Researcher: The target is a lipocalin-like protein from Mucilaginibacter, possibly just one domain of it. The site lies mainly across its strands, and the binder is a nanobody.

Target sequence: MKTNLIKCVAVSTVVIFSACGSESPDGIYVAKWKNEFSVADDTIIIKDNIVTKRTGYQKIRNGKLKPKEWSVQRWRFNDPDSPVIEPGEKEISIGTTTYKLIEP

Starting nanobody: QVQLQESGGGLVQAGGSLRLSCAASGSSIENLPVGWYRQAPGKQREFVAISLGGLIIYAGSVKGRFTISRDNAKNTVYLQMNSLEPEDTAVYYCNVIVGITLYWGQGTQVTVSA

A model of the two together, with the target as the first chain:
Amino acid sequence: MKTNLIKCVAVSTVVIFSACGSESPDGIYVAKWKNEFSVADDTIIIKDNIVTKRTGYQKIRNGKLKPKEWSVQRWRFNDPDSPVIEPGEKEISIGTTTYKLIEP
Amino acid sequence: QVQLQESGGGLVQAGGSLRLSCAASGSSIENLPVGWYRQAPGKQREFVAISLGGLIIYAGSVKGRFTISRDNAKNTVYLQMNSLEPEDTAVYYCNVIVGITLYWGQGTQVTVSA
């Protein structure tokens, strides 16, 4: 069986950074989502393995939107204790939500 | 709908400082992500810094030299640029994210001479 893992181990430290590492999908990603309790706009910034997710949301009470609130979450990309990010073509997914890349 | 206008660019010698301003009109940007990007001749536009309310992220090449700040009363975001070097020469743009829409300013030229 031939795998890239063998090449990474057998090659210099520089190649290990290039071949064995999981690179974060750096960029700015956005989505709108809603559920029974809230509507929201998410902005996700991934840079150098740090994920920052800022959510602007409005709670839904009695069929009416409440004033907008903001929250921020930060974690390291590929941290076992953090949300799983699934990279795709010009997008990422977290759970059932897909975030589209904003290209500068 | 929001409109952004950058200002504060110009010619400066290496080692010098400039403060860029990004003034917004049409909507408040107080709680919105506001970023700074730059484009040098022949290069793609690159990230410089972004403010996410109280959280700030810098590109590695400018960290420690550039500082982003806000003046909510003036609906304005600033980029203080210190210890400028010729490689900082570029057109600097600010942007803001409103919902899922990205709005850009027109840019301001920064030229750093050796």
């Amino acid at each position: 069986m031939k795998t890239n893992l063998i090449k990474c181990v057998a090659v210099s430290t520089v190649v290990i950074f290039s071949a064995c590492g999981s690179e974060s999908p750096d960029g700015i990603y956005v989505a709108k989502w809603k559920n029974e309790f809230s509507v929201a706009d998410d902005t996700i910034i991934i840079k150098d393995n740090i994920v920052t997710k800022r959510t602007g949301y409005q709670k839904i009470r009695n069929g009416k939107l409440k004033p907008k609130e903001w929250s921020v979450q930060r974690w390291r990309f590929n941290d076992p204790d953090s949300p799983v990010i699934e990279p795709g073509e010009k997008e990422i997914s977290i759970g059932t939500t897909t975030y589209k890349l904003i290209e500068p | 709908q929001v409109q952004l206008q950058e200002s504060g660019g110009g010619l400066v010698q290496a080692g010098g400082s400039l403060r860029l301003s990004c003034a917004a009109s049409g909507s408040s940007i107080e709680n919105l992500p506001v970023g700074w990007y730059r484009q040098a001749p022949g290069k793609q536009r690159e990230f410089v810094a972004i403010s996410l309310g109280g959280l700030i992220i810098y590109a590695g090449s400018v960290k420690g030299r550039f500082t982003i700040s806000r003046d909510n009363a003036k609906n304005t975001v600033y980029l203080q640029m210190n210890s400028l070097e010729p490689e900082d020469t570029a057109v600097y743009y600010c942007n803001v994210i409103v919902g899922i829409t990205l709005y850009w300013g027109q840019g301001t030229q920064v030229t750093v001479s050796a």

Modeller: Every structure and outcome here is computed, and none is measured. Numbering runs sequentially along each chain, without an antibody scheme. Mutations are always in the binder.

Researcher: First round, I97V in CDR3: predicted gain, loss, or wash?

Modeller: A wash. Both side chains only graze target I28, V30 and T43, so the missing methyl group seems to matter little, although binder P33 now settles against target T43.

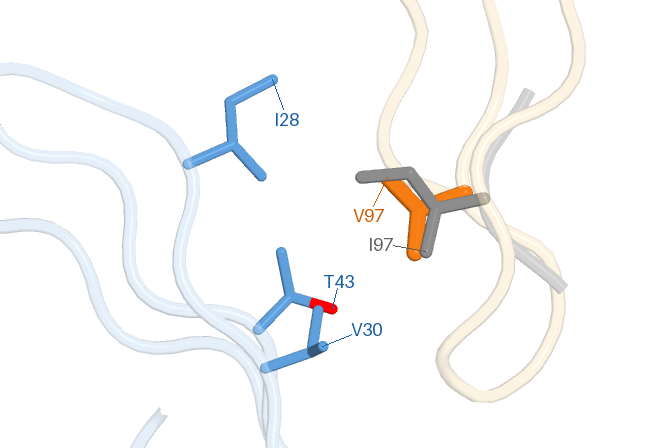
I97V beside target I28, V30 and T43, with the old side chain gray, the new one orange and target residues blue. Here and below, any dashes link polar atoms that lie close in one sampled model; the discussion ignores those that don't recur across predictions.

Researcher: If CDR3 carried I100F, would predicted binding get stronger?

Modeller: No, it would weaken. Phenylalanine meets target V30, A31 and K32 just as isoleucine does. The contacts don't explain the loss, though a flat ring may fit less well.

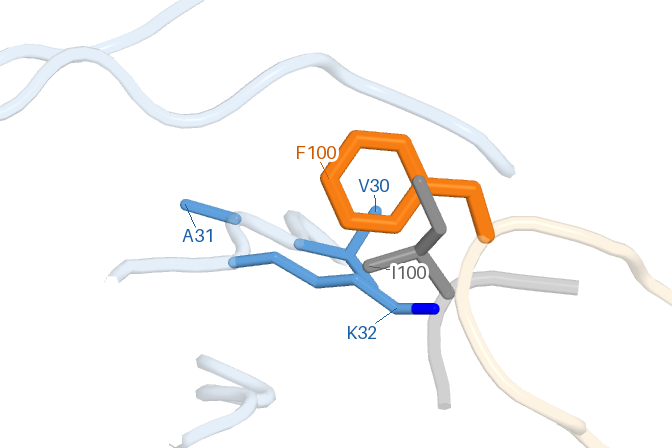
I100F with target V30, A31 and K32.

Researcher: Is the P33D variant, in CDR1, predicted to bind less well than the parent sequence?

Modeller: Yes, far less well. Proline lightly touches target T43 and R54, while with aspartate no reliable complex emerges. Burying a charge there may be costly, even near an arginine.

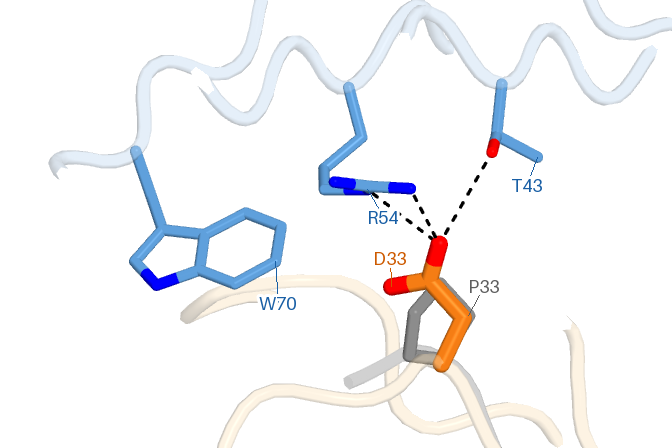
P33D with target T43, R54 and W70.

Researcher: Quick check on P33E: modelled gain, loss, or wash?

Modeller: A large loss. The longer acid also leaves the binder without a trustworthy placement, suggesting that extra reach toward target R54 cannot offset the charge.

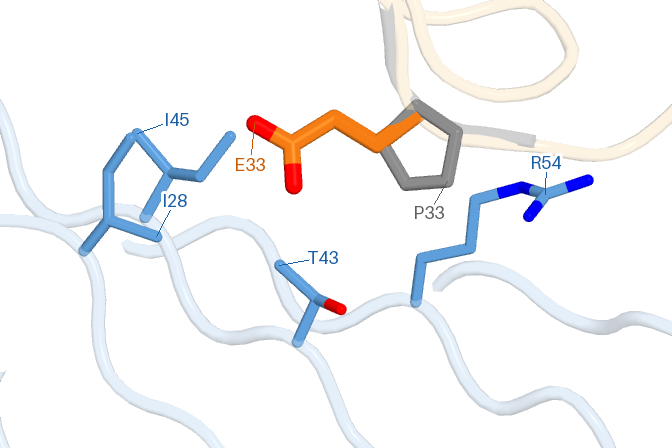
P33E laid onto the parent's pose, with target I28, T43, I45 and R54.

Researcher: Would I97F strengthen predicted binding?

Modeller: No, it would weaken greatly, and the docking becomes uncertain. Isoleucine and valine both fit beside target I28, V30 and T43, so the ring is probably too bulky.

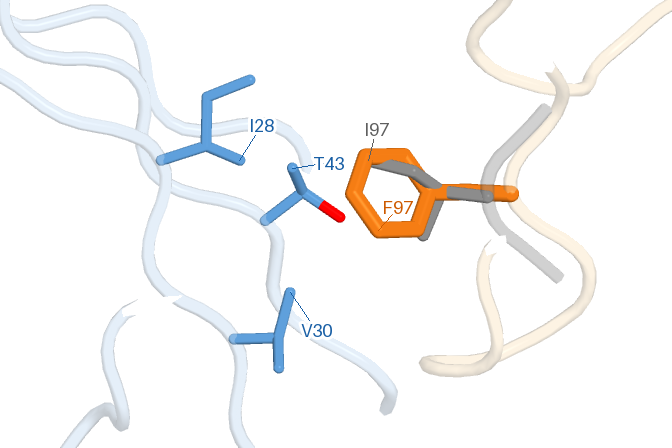
I97F with target I28, V30 and T43.

Researcher: Does L52R, in CDR2, bind less well in the predictions?

Modeller: Yes, much less well. Leucine rests against target I45, T52 and R54, whereas arginine yields no dependable arrangement. It plausibly spoils nonpolar packing and repels target R54.

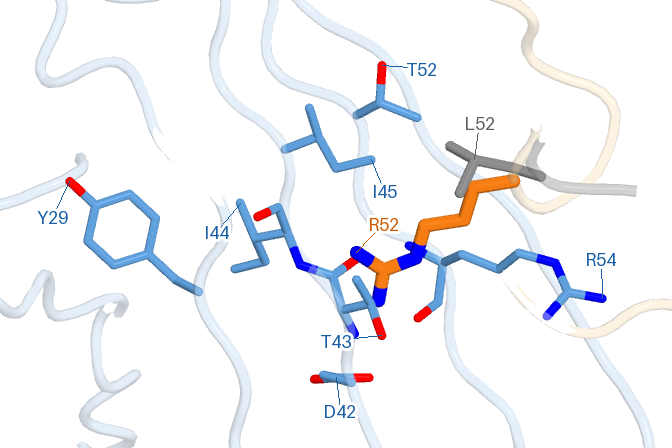
L52R laid onto the parent's pose, with target Y29, D42, T43, I44, I45, T52 and R54.

Researcher: And I100L: computed gain, loss, or wash?

Modeller: A wash, so the parent sequence stays. Leucine keeps the contacts with target V30, A31 and K32, and apparently either branched aliphatic shape serves.

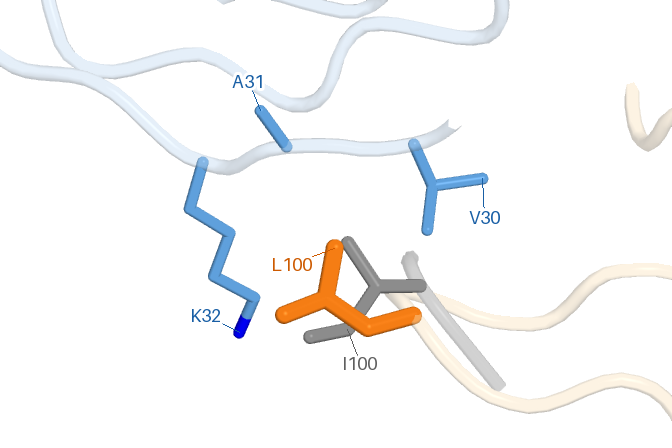
I100L with target V30, A31 and K32.

Researcher: With N31D in CDR1, would predicted binding get stronger?

Modeller: Yes, and it becomes the parent sequence. Both residues lie against target W70 and make a backbone hydrogen bond to target R54. Negative charge near that arginine may help, but the unchanged contacts don't establish why.

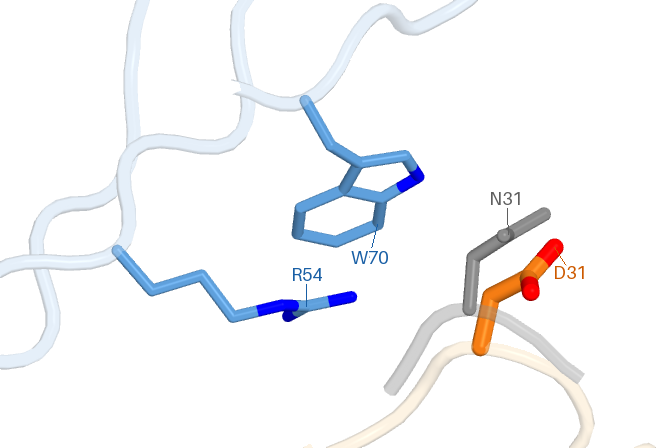
N31D with target R54 and W70.

Researcher: Is I57W, in CDR2, expected to bind less well than this parent?

Modeller: Yes, less well. Tryptophan keeps isoleucine's contacts with target I45 and K47 and adds G27 and I28. Elsewhere, binder P33 gains target T43, and binder F47 leaves target K47. Binder Y37 and R45 move from target E103 to P104, breaking R45's salt bridge. The ring may shift the binder unfavorably.

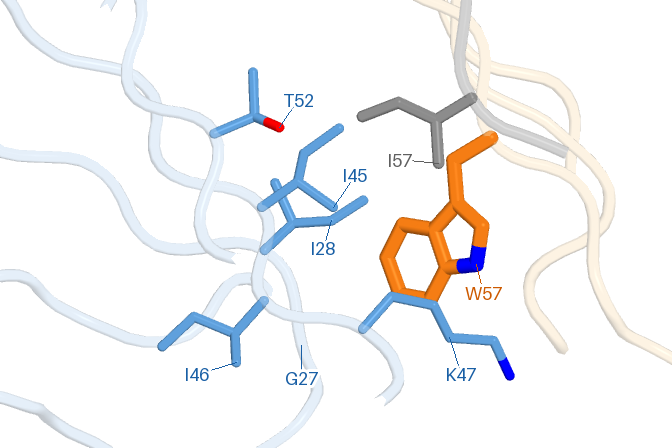
I57W with target G27, I28, I45, I46, K47 and T52.

Researcher: Now P33V: predicted gain, loss, or wash?

Modeller: A gain, and it is carried forward. Proline in this parent only brushes target R54, while valine also brushes T43 and I45. Binder L52 gains contact with target T52, and binder I100 with target D41. An uncharged, branched side chain seems to seat the loops better.

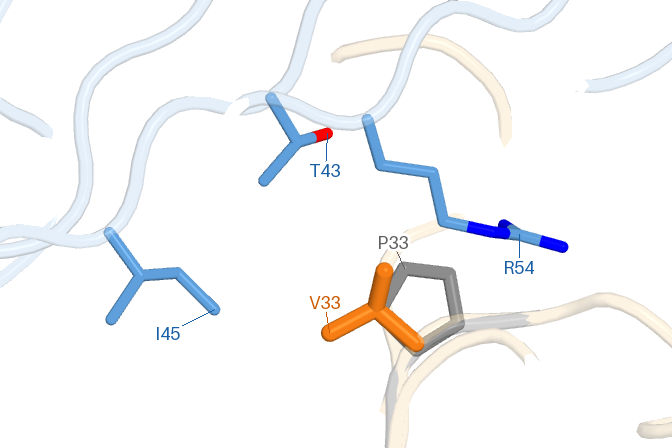
P33V with target T43, I45 and R54.

Researcher: If CDR2 carried G53W, would modelled binding get stronger?

Modeller: No, it would weaken. Glycine skims target R54, and tryptophan leans on target W70. That contact doesn't explain the loss, but the loop may need glycine's flexibility.

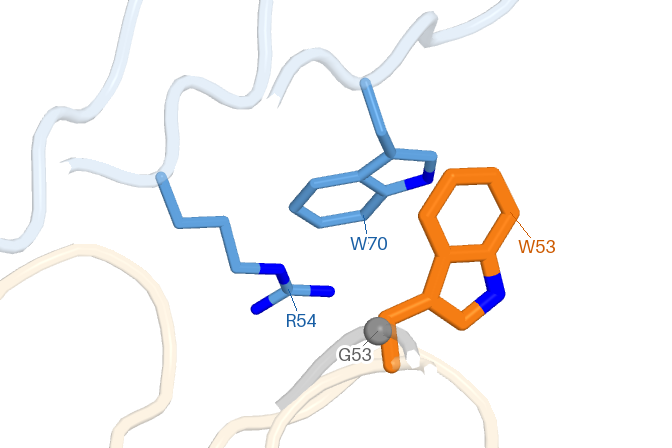
G53W with target R54 and W70.

Researcher: Is I100D predicted to bind less well?

Modeller: Yes, far less well. Aspartate keeps target V30 and K32 but loses A31 and D41, though binder L102 picks up target E103. An acid probably suits neither the nonpolar patch nor nearby target D41.

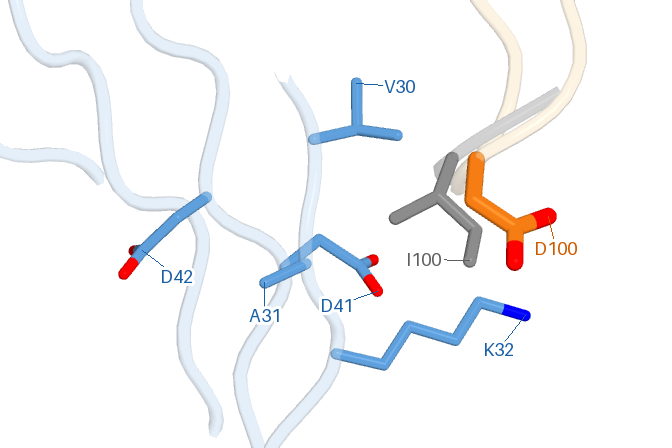
I100D with target V30, A31, K32, D41 and D42.

Researcher: Quick check on V33A: computed gain, loss, or wash?

Modeller: A loss. Valine's light touches on target T43, I45 and R54 give way to no lasting contact, and binder L52 loses target T52. Alanine seems too small.

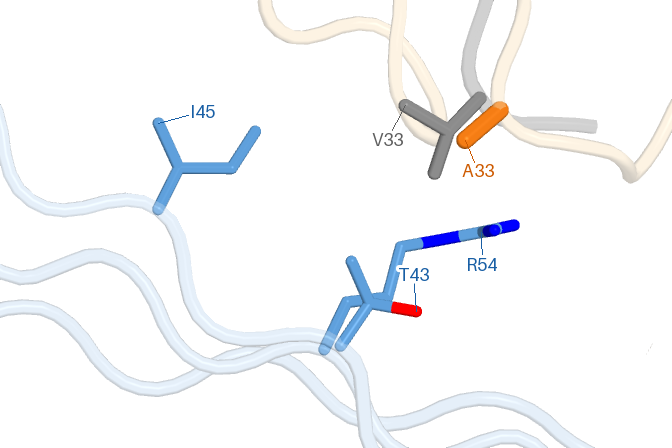
V33A with target T43, I45 and R54.

Researcher: Would L52K strengthen predicted binding?

Modeller: No, it would weaken sharply. Leucine's packing against target I45, T52 and R54 gives way to no credible complex. As with arginine, positive charge seems unwelcome here.

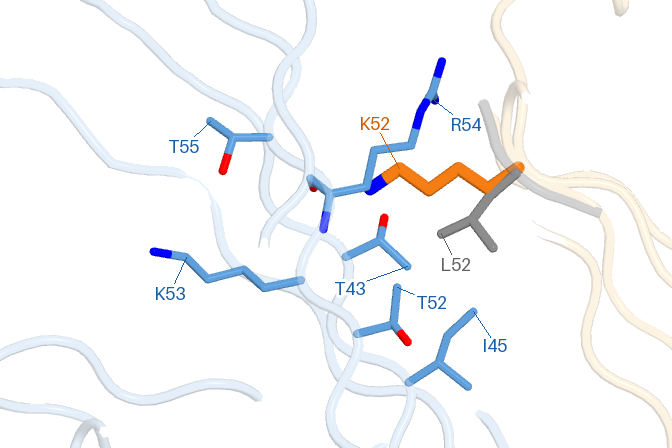
L52K laid onto the parent's pose, with target T43, I45, T52, K53, R54 and T55.

Researcher: Does V33W bind less well in the predictions?

Modeller: No, about as well, so valine stays. Tryptophan presses on target T43, I45 and T52, while binder I97 gains target I28 and binder L102 gains target E103. But binder L52 loses target I45 and T52, so the changes may cancel.

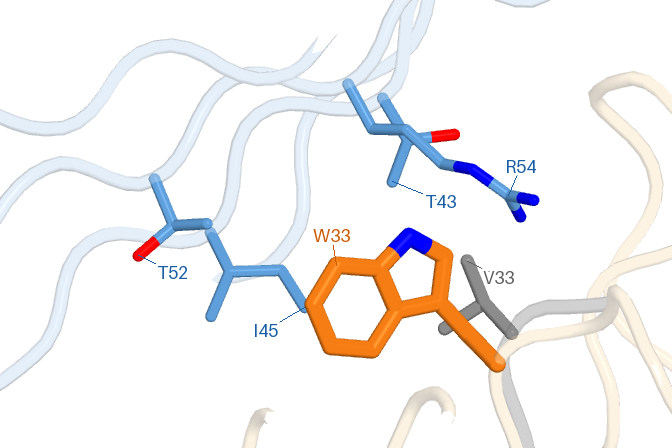
V33W with target T43, I45, T52 and R54.

Researcher: G99Y in CDR3: modelled gain, loss, or wash?

Modeller: A large loss. Glycine grazes target D41. Tyrosine makes only glancing contact with target D41, T43 and K68, and binder I100 loses D41. The side chain may distort the loop.

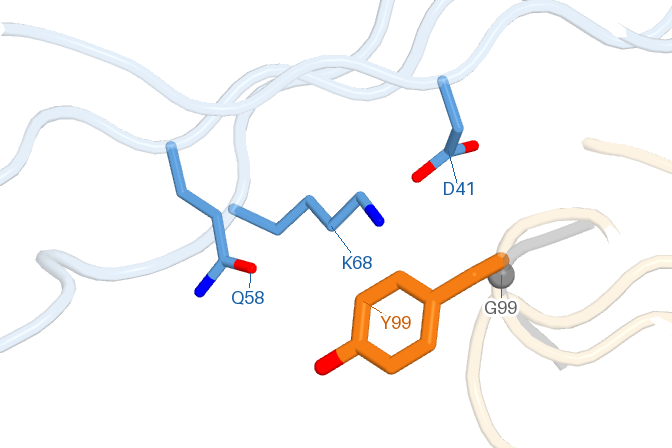
G99Y with target D41, Q58 and K68.

Researcher: If the binder carried D31W, would predicted binding get stronger?

Modeller: Yes, and it becomes the parent sequence. Tryptophan gives up the backbone hydrogen bond to target R54, keeps target W70 and adds V72. Binder L32 now meets target W70, and binder V33 sits firmly against target T43 and I45.

Broader nonpolar packing seems to outweigh whatever aspartate offers. Binder Y37 and R45 lose target E103, salt bridge included, and binder F47 loses target K47. Those contacts also vanish with I57W, so they appear dispensable and may not explain that loss.

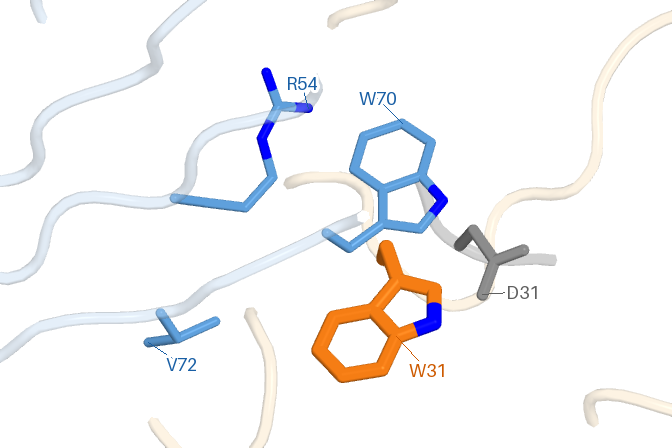
D31W with target R54, W70 and V72.

Researcher: Is G99N expected to bind less well?

Modeller: Yes, less well. Glycine in this parent skims target D41, T43 and R54, and asparagine adds only faint touches on K32 and K68. As with tyrosine, a side chain may hamper the loop while gaining no firm contact.

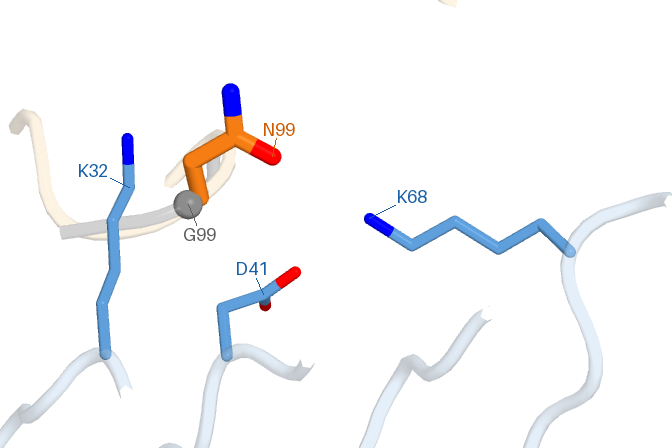
G99N with target K32, D41 and K68.

Researcher: Which design is best overall?

Modeller: The one carrying N31W, reached through aspartate, and P33V. It is predicted to bind far better than the start, with a confidently modelled interface.

Final nanobody: QVQLQESGGGLVQAGGSLRLSCAASGSSIEWLVVGWYRQAPGKQREFVAISLGGLIIYAGSVKGRFTISRDNAKNTVYLQMNSLEPEDTAVYYCNVIVGITLYWGQGTQVTVSA

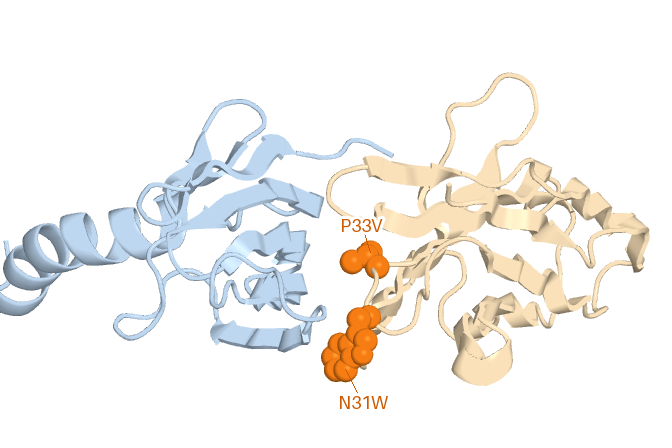
The final complex, with the target pale blue, the binder pale orange and side chains that differ from the start as orange spheres.

Researcher: What does this target want from a binder?

Modeller: The predictions favor mostly nonpolar packing across its strands. In CDR1, they favor a large aromatic at 31 against target W70 and V72, supported by binder L32. Position 33, over target T43 and I45, suits a hydrophobic residue larger than alanine, with valine and tryptophan doing about equally well.

In CDR2, they favor keeping leucine at 52, against target I45 and R54, and isoleucine at 57, against target K47. In CDR3, isoleucine or leucine suits 100, against target V30, A31 and K32, and isoleucine or valine suits 97. Binder Y37, I50, L55, L102 and W104 also make contact, but their preferences are untested.

The predictions argue against acids at 33 or 100, positive charge at 52, the aromatics tried at 57, 97 and 100, and replacing the glycines at 53 and 99. Extra contacts alone do not ensure better predicted binding.